# Shaping a minibinder against UPF0738 protein BLi01253/BL05110

How does a small protein cover hydrophobic side chains while accommodating the charges and polar groups around them? This site on UPF0738 protein BLi01253/BL05110, from Bacillus licheniformis, poses that problem across strands, helices and loops.

Target sequence: MQNRIEITEANLRNDRLVLTSEINDGAERKPAGRMLTDSDHFAFVYILEQDESFEYVILNEGIWSDLKAALDAGLPVFLHIGNTELELNGFHDELGYLIENIKDNANYGEEMEERVKRIFL

Starting binder, 89 residues: GYVLEIKIPGNPDVSAEEIVEVAKELGVEKVLAAEVGKNLFFKIPDPSEELAEKVIARMEEIVKKENEDLKGRRGTLVVRFRPSEEELR

Structure prediction before any mutation:
């Protein structure tokens, strides 16, 4: 998948949560400040812009407890790519909105709702 | 100029291609689209205010119809119409 950035590790520091991927190129990326839900794969997806297209940061269920910790502590979330850390603006607001939207919405599927409730609510 | 951003979460039954075609029929020349499963996000650079209003109204109509069919919060439209970063001085 050319447009997917898989997160392999989430590390909670005192001042931030850092997400690590295997991508190590020098391409300049801009955070779009928007998040989507991939209920079929039990993931949240944060949108990046590169040139005139989108890239998708995949936040699979394996890191959700770290996301919850960052949300509770009010810590900014950063993506580590190559030698830099890129702040993912709007992360808390977008994630909070999606969690609340899933809570009362059967269209995401019962299993997605249960998994989100178990970790975030 | 301004930027129109539209998010349609909640797994709507409409594809990104269908929405892009609707936008183009209304006069949108350029649109960036993201589709993850059935959740959609669009970015339309520098639309006129009239065009932005037409796009928003059409998307609200689509989302309202889906919500009526499903009796839920599915497909709630989230709209942001804001100055582009290049206009900050």
């Amino acid at each position: 998948m050319q447009n997917r950035i898989e997160i392999t590790e989430a590390n909670l520091r005192n001042d931030r949560l850092v997400l690590t991927s295997e991508i190590n190129d020098g391409a300049e990326r801009k955070p779009a400040g928007r998040m989507l839900t991939d209920s079929d794969h039990f993931a949240f997806v944060y949108i990046l812009e590169q040139d005139e297209s989108f890239e998708y940061v995949i936040l699979n269920e394996g890191i959700w407890s770290d996301l919850k910790a960052a949300l509770d502590a009010g810590l900014p979330v950063f993506l580590h790519i190559g030698n830099t850390e890129l702040e993912l603006n709007g992360f808390h607001d977008e994630l909070g909105y999606l969690i609340e939207n899933i809570k009362d919405n059967a269209n995401y599927g019962e299993e997605m709702e249960e998994r989100v409730k178990r970790i975030f609510l | 100029g301004y930027v129109l951003e539209i998010k349609i979460p909640g797994n709507p039954d409409v594809s990104a291609e269908e929405i892009v075609e609707v936008a183009k029929e209304l006069g949108v020349e350029k649109v960036l689209a993201a589709e993850v499963g059935k959740n959609l996000f669009f970015k339309i650079p520098d639309p006129s205010e009239e065009l932005a209003e037409k796009v928003i109204a059409r998307m609200e109509e689509i989302v309202k119809k889906e919500n009526e069919d499903l009796k839920g919060r599915r497909g709630t439209l989230v709209v942001r119409f804001r100055p582009s970063e290049e206009e900050l001085r």

All structures and binding outcomes here are computed predictions, with no affinity measurements behind them. Each variant is built on, and compared with, the current lead, the best design so far.

## The first strand and its loop

Binder Pro9, on the first strand, only grazes target Tyr97, Asn101 and Tyr108. What consequence does P9L have for binding?

Prediction: Binding becomes much stronger, and this variant is now the current lead. Leu9 nestles against target Tyr97, Leu98 and Asn101, while binder Thr76 gains a hydrogen bond to that asparagine. Leucine probably fills a largely hydrophobic patch that proline hardly reaches.

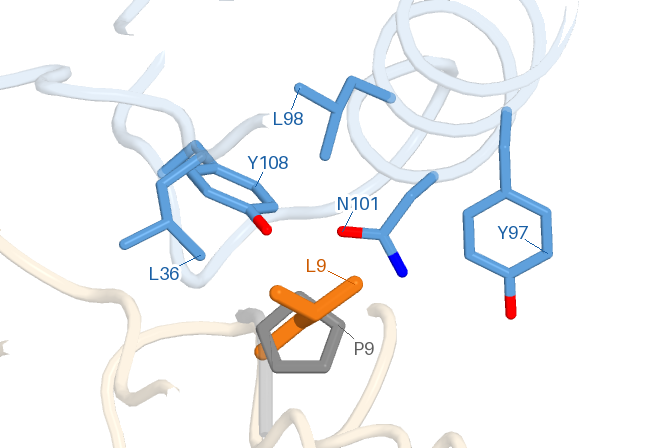
P9L, with the old side chain gray, the new one orange, and target residues including Tyr97, Leu98 and Asn101 blue. Dashes in these pictures mark polar contacts in a single prediction; a bond that most other predictions lack is treated as absent in the text.

Binder Lys7 forms a salt bridge with target Glu94 and contacts target Met35 and Leu36. The binder's Gly10 backbone hydrogen-bonds to target Asn107 and Tyr108. Would K7E with G10L strengthen the grip?

Prediction: No, the grip weakens greatly. Glu7 puts a negative charge beside target Glu94, and Leu10 trades the backbone bonds for packing. Charge repulsion is a plausible cause, though either swap may contribute.

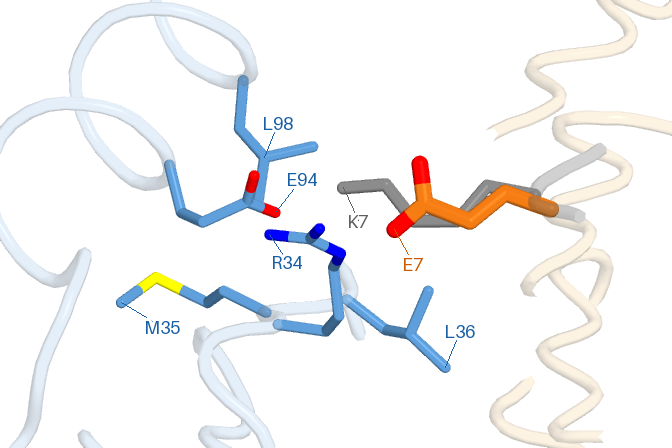
K7E beside target Met35, Leu36 and Glu94.

G10V alone replaces the glycine bonded to target Asn107 and Tyr108. Does this variant outperform the current lead?

Prediction: No, they perform alike. Val10 only brushes target Asn107, but binder Gly72 and Arg74 gain hydrogen bonds to the target backbone, which may compensate.

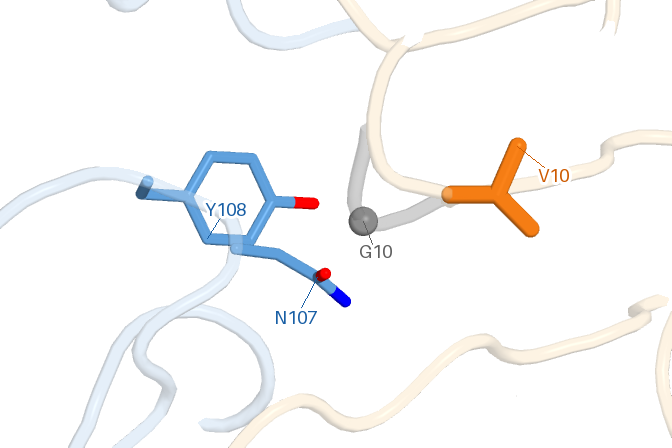
G10V near target Asn107 and Tyr108.

Binder Leu9 rests against target Tyr97, Leu98 and Asn101. What does L9K do to binding?

Prediction: Binding becomes much weaker. Lys9 hydrogen-bonds to target Tyr97 but loses the packing, and hydrogen bonds elsewhere disappear. This helical patch seems to prefer a nonpolar side chain to a charge that is costly to bury.

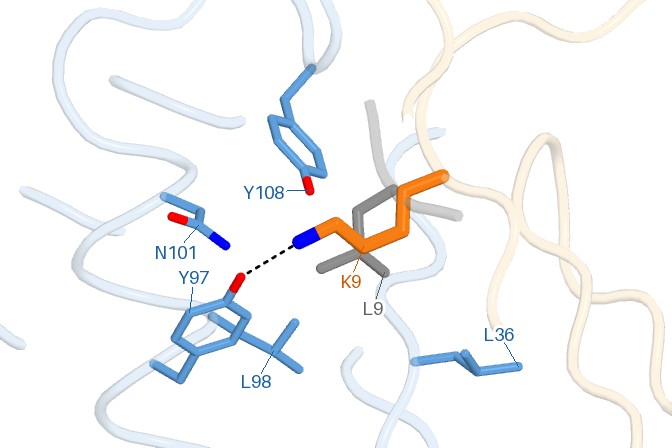
L9K facing target Tyr97, Leu98 and Asn101.

Binder Lys7 engages target Met35, Leu36 and Glu94, while binder Asn11 skims target Asn107. Would K7R with N11L tighten the hold?

Prediction: No, binding stays roughly where it was. Arg7 keeps lysine's contacts, although it nears the positive target Arg34, and Leu11 finds no steady partner. Either long, positive side chain appears to serve at position 7.

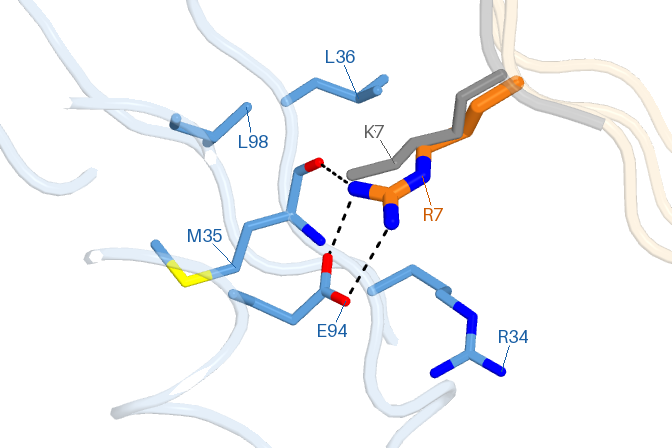
K7R among target Arg34, Met35, Leu36 and Glu94.

G10S adds a small polar side chain where the binder backbone bonds to target Asn107 and Tyr108. Does it beat the current lead?

Prediction: No, the two are comparable. Ser10 touches both residues, keeps the backbone bond to target Asn107 and bonds to target Asn105 in place of Tyr108, apparently an even exchange.

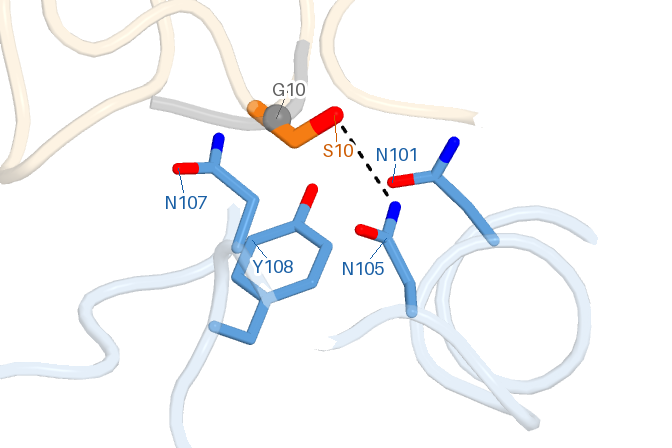
G10S with target Asn105, Asn107 and Tyr108.

## The sheet face and its acidic edge

On the binder's third strand, Asn39 touches target Leu36 and Thr37 and hydrogen-bonds to target Tyr108, while Lys43 forms a salt bridge with target Glu49. How do N39D and K43R together affect binding?

Prediction: Binding is essentially unchanged. Asp39 retains those contacts and adds a bond to the target Thr37 backbone, and Arg43 keeps the salt bridge. Similar side-chain shapes probably explain the tolerance.

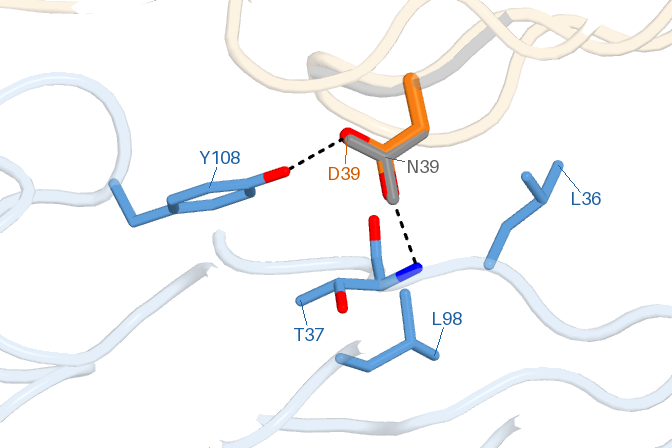
N39D near target Leu36, Thr37 and Tyr108.

Binder Leu40 hardly reaches target Leu36, whereas binder Lys43 pairs with target Glu49. Would L40G with K43R strengthen the grip?

Prediction: No, it weakens sharply. The binder shifts, neither new residue holds a steady contact, and binder positions 7, 9 and 10 lose interactions. Since K43R is tolerated in the previous variant, glycine is the likelier cause, perhaps by destabilizing the strand.

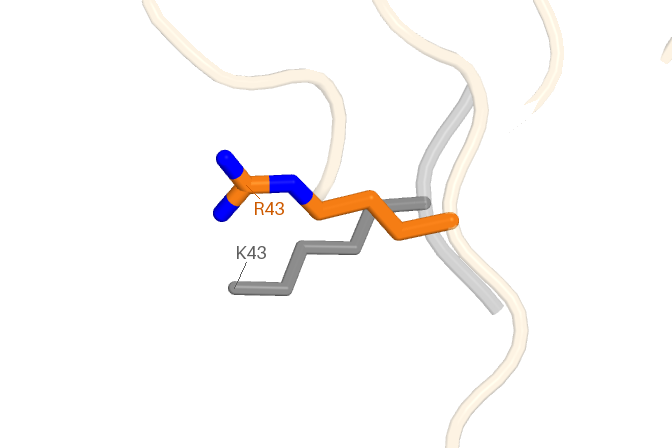
K43R, with the old binder laid onto the new pose and no target residue close enough to draw.

K43M removes the binder charge that pairs with target Glu49. Does this variant outperform the current lead?

Prediction: No, they bind about equally. Met43 lies against target Glu49 and Phe54, suggesting that packing by a long, flexible side chain can stand in for the salt bridge.

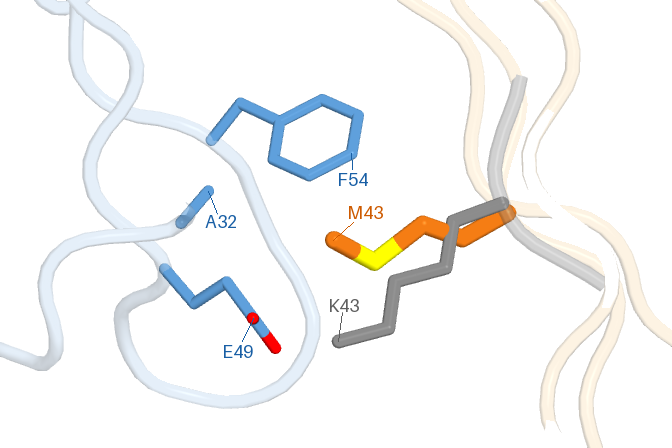
K43M beside target Glu49 and Phe54.

In the binder's loops, Lys30 forms a salt bridge with target Glu52, and Leu88 has no lasting target contact. What follows from K30R with L88R?

Prediction: Binding stays about the same. Arg30 only grazes target Glu52, and Arg88 remains unengaged, so this salt bridge may contribute little.

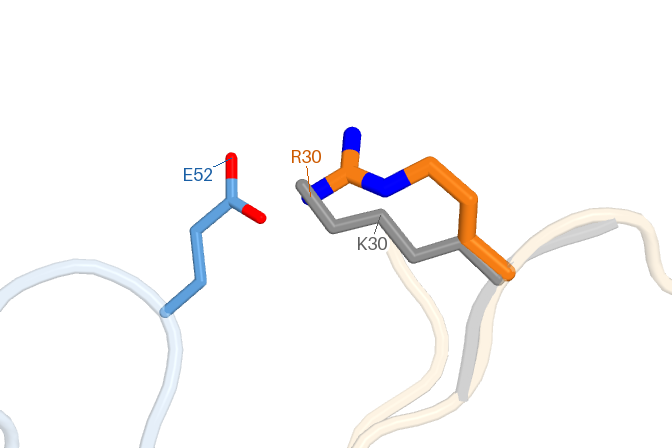
Binder swap K30R near target Glu52.

K43H puts a ring in place of the binder lysine that reaches target Glu49. Would it tighten the hold?

Prediction: No, the hold is far weaker. His43 touches target Phe54 but leaves Glu49, which pairs with binder Arg82 instead. Shorter and mostly neutral, histidine probably supplies neither lysine's charge nor methionine's pliable packing.

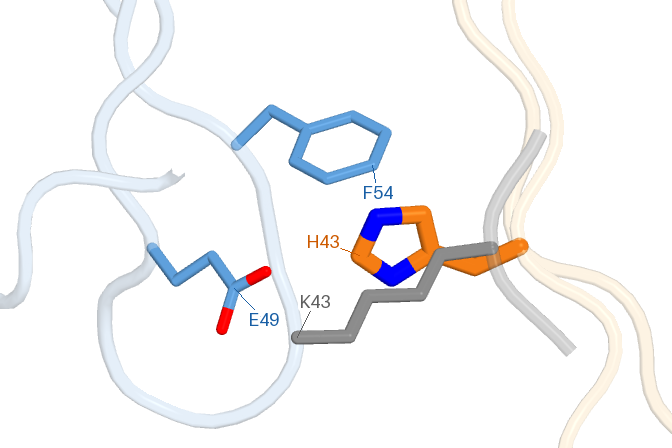
K43H with target Glu49 and Phe54.

## Around target Arg34 and Asn107

On the binder's fourth strand, Arg80 and Arg82 both sit near the positive target Arg34, and Arg80 also forms a salt bridge with target Glu94. Does R80S with R82Y outperform the current lead?

Prediction: Yes, it binds better and becomes the current lead. Ser80 and Tyr82 only brush target Arg34. Relief of charge repulsion plausibly outweighs the lost salt bridge, though neither swap is tested alone.

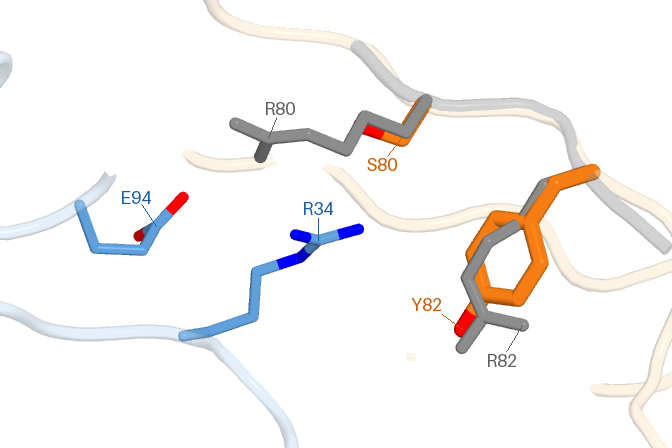
R80S and R82Y near target Arg34 and Glu94.

Binder Gly75 skims target Asn107 from a loop, and the binder's terminal Arg89 has no steady partner. What consequence do G75I and R89Q have together?

Prediction: Binding becomes stronger, and both swaps join the current lead. Their own contacts hardly change and do not explain the gain. Elsewhere, binder Asn11 gains hydrogen bonds to target Ser39 and Asn107 and leans on target Tyr108, while binder Lys38 loses a salt bridge with target Asp40.

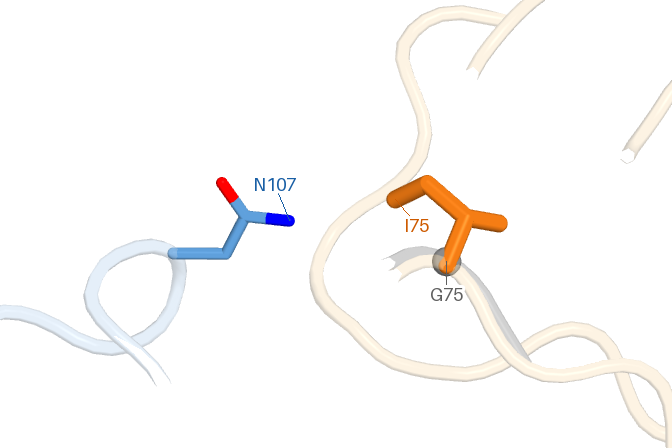
G75I beside target Asn107.

Binder Glu5 forms a salt bridge with target Arg34, and binder Gly10 still bonds to target Asn107 and Tyr108. Would E5Q with G10N strengthen the grip?

Prediction: No, it loosens greatly. Gln5 replaces the salt bridge with a hydrogen bond. Asn10 bonds to target Asn105 but loses the backbone bonds, and binder Asn11 loses its new contacts. Lost charge pairing, a disturbed loop or both could be responsible.

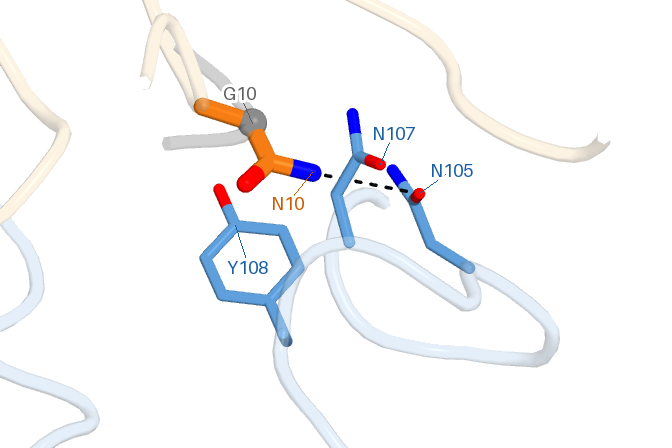
G10N among target Asn105, Asn107 and Tyr108.

## The aromatic patch and flanking loops

Binder Ala33, on the second strand, lightly touches target Phe54 and Tyr56. Does A33I improve on the current lead?

Prediction: No, they perform alike. Ile33 makes the same faint contacts, so its extra bulk probably buries little target surface.

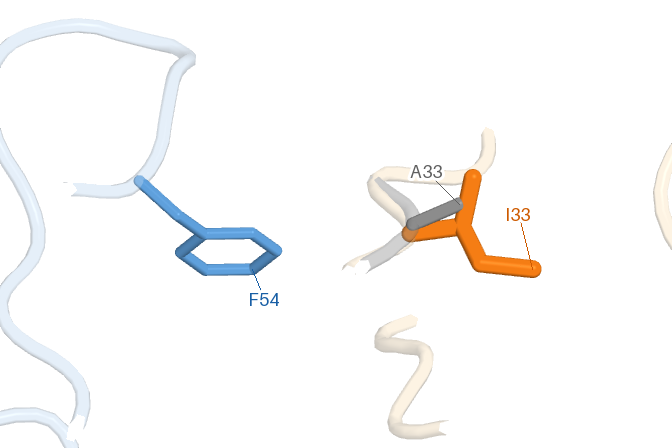
A33I near target Phe54.

Binder Phe41 sits against target Arg34, Leu36, Ile47 and Phe54, while binder Ile75 grazes target Asn107. What do F41V and I75L together do to binding?

Prediction: Binding becomes much weaker. The binder cannot be placed reliably, so its new contacts are unknown. Valine may be too small to fill the aromatic ring's space, but the two swaps are not separated.

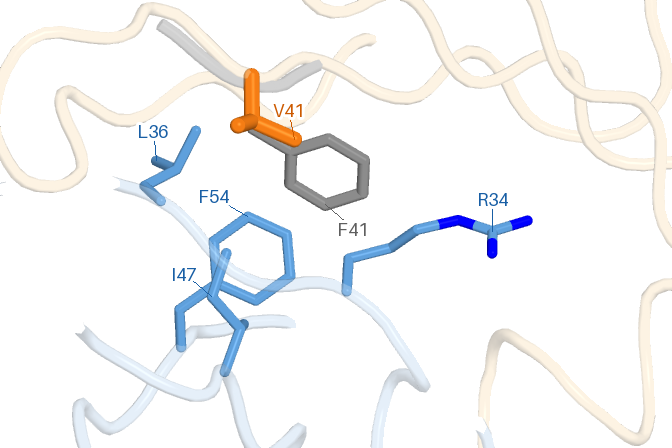
F41V, laid onto the earlier design's pose, with target Arg34, Leu36, Ile47 and Phe54.

Binder Lys43 pairs with target Glu49, and binder Arg73 rests on target Asn107. Would K43N with R73H tighten the hold?

Prediction: No, it weakens sharply. Asn43 loses target Glu49 and only brushes Phe54, while His73 touches target Ala106 and hydrogen-bonds to Asn107. Insufficient reach at position 43 would fit the K43H result, although R73H may contribute.

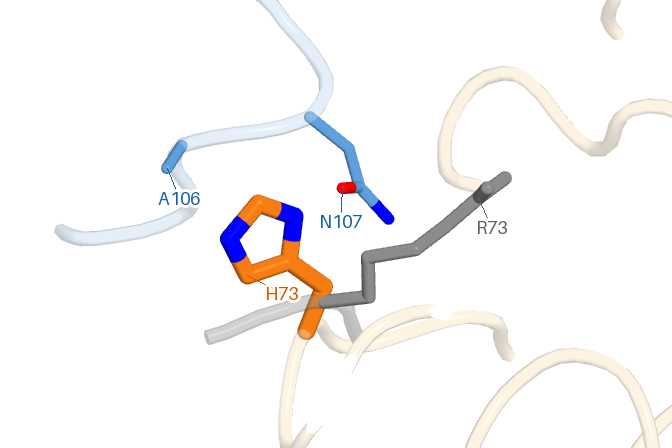
R73H beside target Ala106 and Asn107.

Binder Arg73 touches target Asn107, and its loop neighbor Arg74 hydrogen-bonds to target Asn101, Lys103 and Asn105. Does R73T with R74K outperform the current lead?

Prediction: No, they are about level. Thr73 has no steady contact, while Lys74 keeps the backbone bond to target Asn105 and touches Asn107. Both arginines seem replaceable.

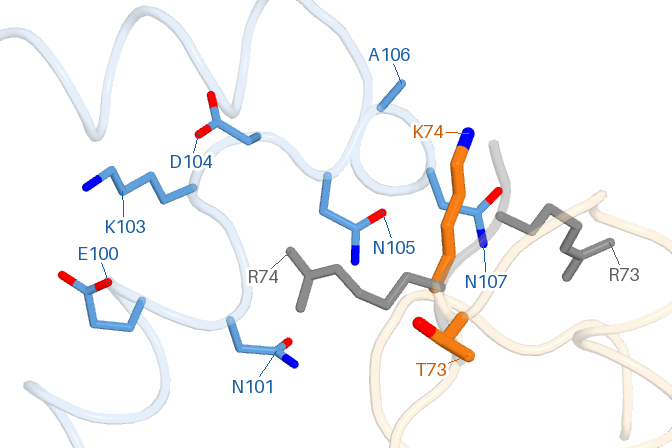
R73T and R74K near target Asn101, Lys103, Asn105 and Asn107.

R74K alone replaces the binder side chain that bonds to the backbones of target Asn101 and Lys103. How does it affect binding?

Prediction: Binding is essentially unchanged. Lys74 loses those bonds but keeps its backbone bond to target Asn105, and binder Arg73 gains contact with target Ala106. The lost bonds probably add little.

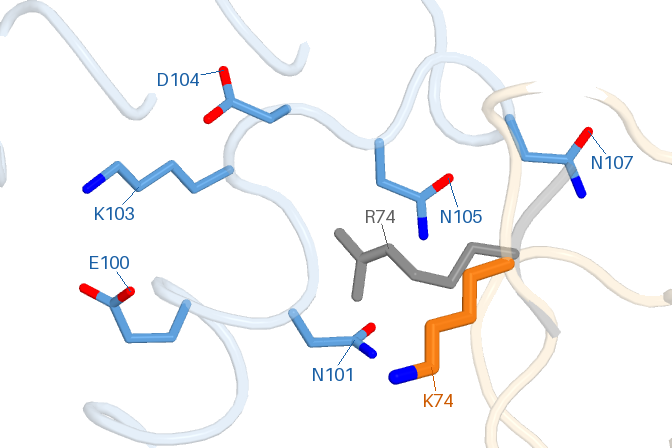
R74K with target Asn101, Lys103 and Asn105.

## What this target wants from a binder

The best design overall carries P9L, G75I, R80S, R82Y and R89Q. It is predicted to bind far better than the start, with a confidently modelled interface.

Final sequence: GYVLEIKILGNPDVSAEEIVEVAKELGVEKVLAAEVGKNLFFKIPDPSEELAEKVIARMEEIVKKENEDLKGRRITLVVSFYPSEEELQ

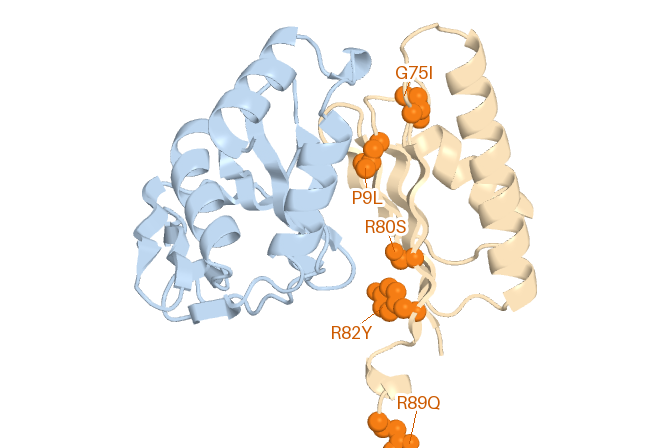
The final complex, with the target pale blue, the binder pale orange and side chains that differ from the start as orange spheres.

The predictions favor hydrophobic packing in two places: leucine at binder position 9 against the target helix bearing Tyr97, and binder Leu32, Ala34, Val36 and Phe41 over target Leu36, Phe54 and Tyr56. Leu9 has the clearest support, since both proline and lysine fare far worse.

Around these patches, they favor matched charges: lysine or arginine at binder position 7 for target Glu94, probably glutamate at 5 for target Arg34, and neutral residues at 80 and 82 near that arginine. Binder position 43 appears to need a long, flexible side chain that reaches target Glu49, whether lysine, arginine or methionine. Position 10 accepts glycine, serine or valine.

The predictions argue most directly against lysine at binder position 9 and histidine at 43. Paired swaps also suggest, less certainly, avoiding an acid at 7, leucine or asparagine at 10, glycine at 40, a small residue at 41 and asparagine at 43.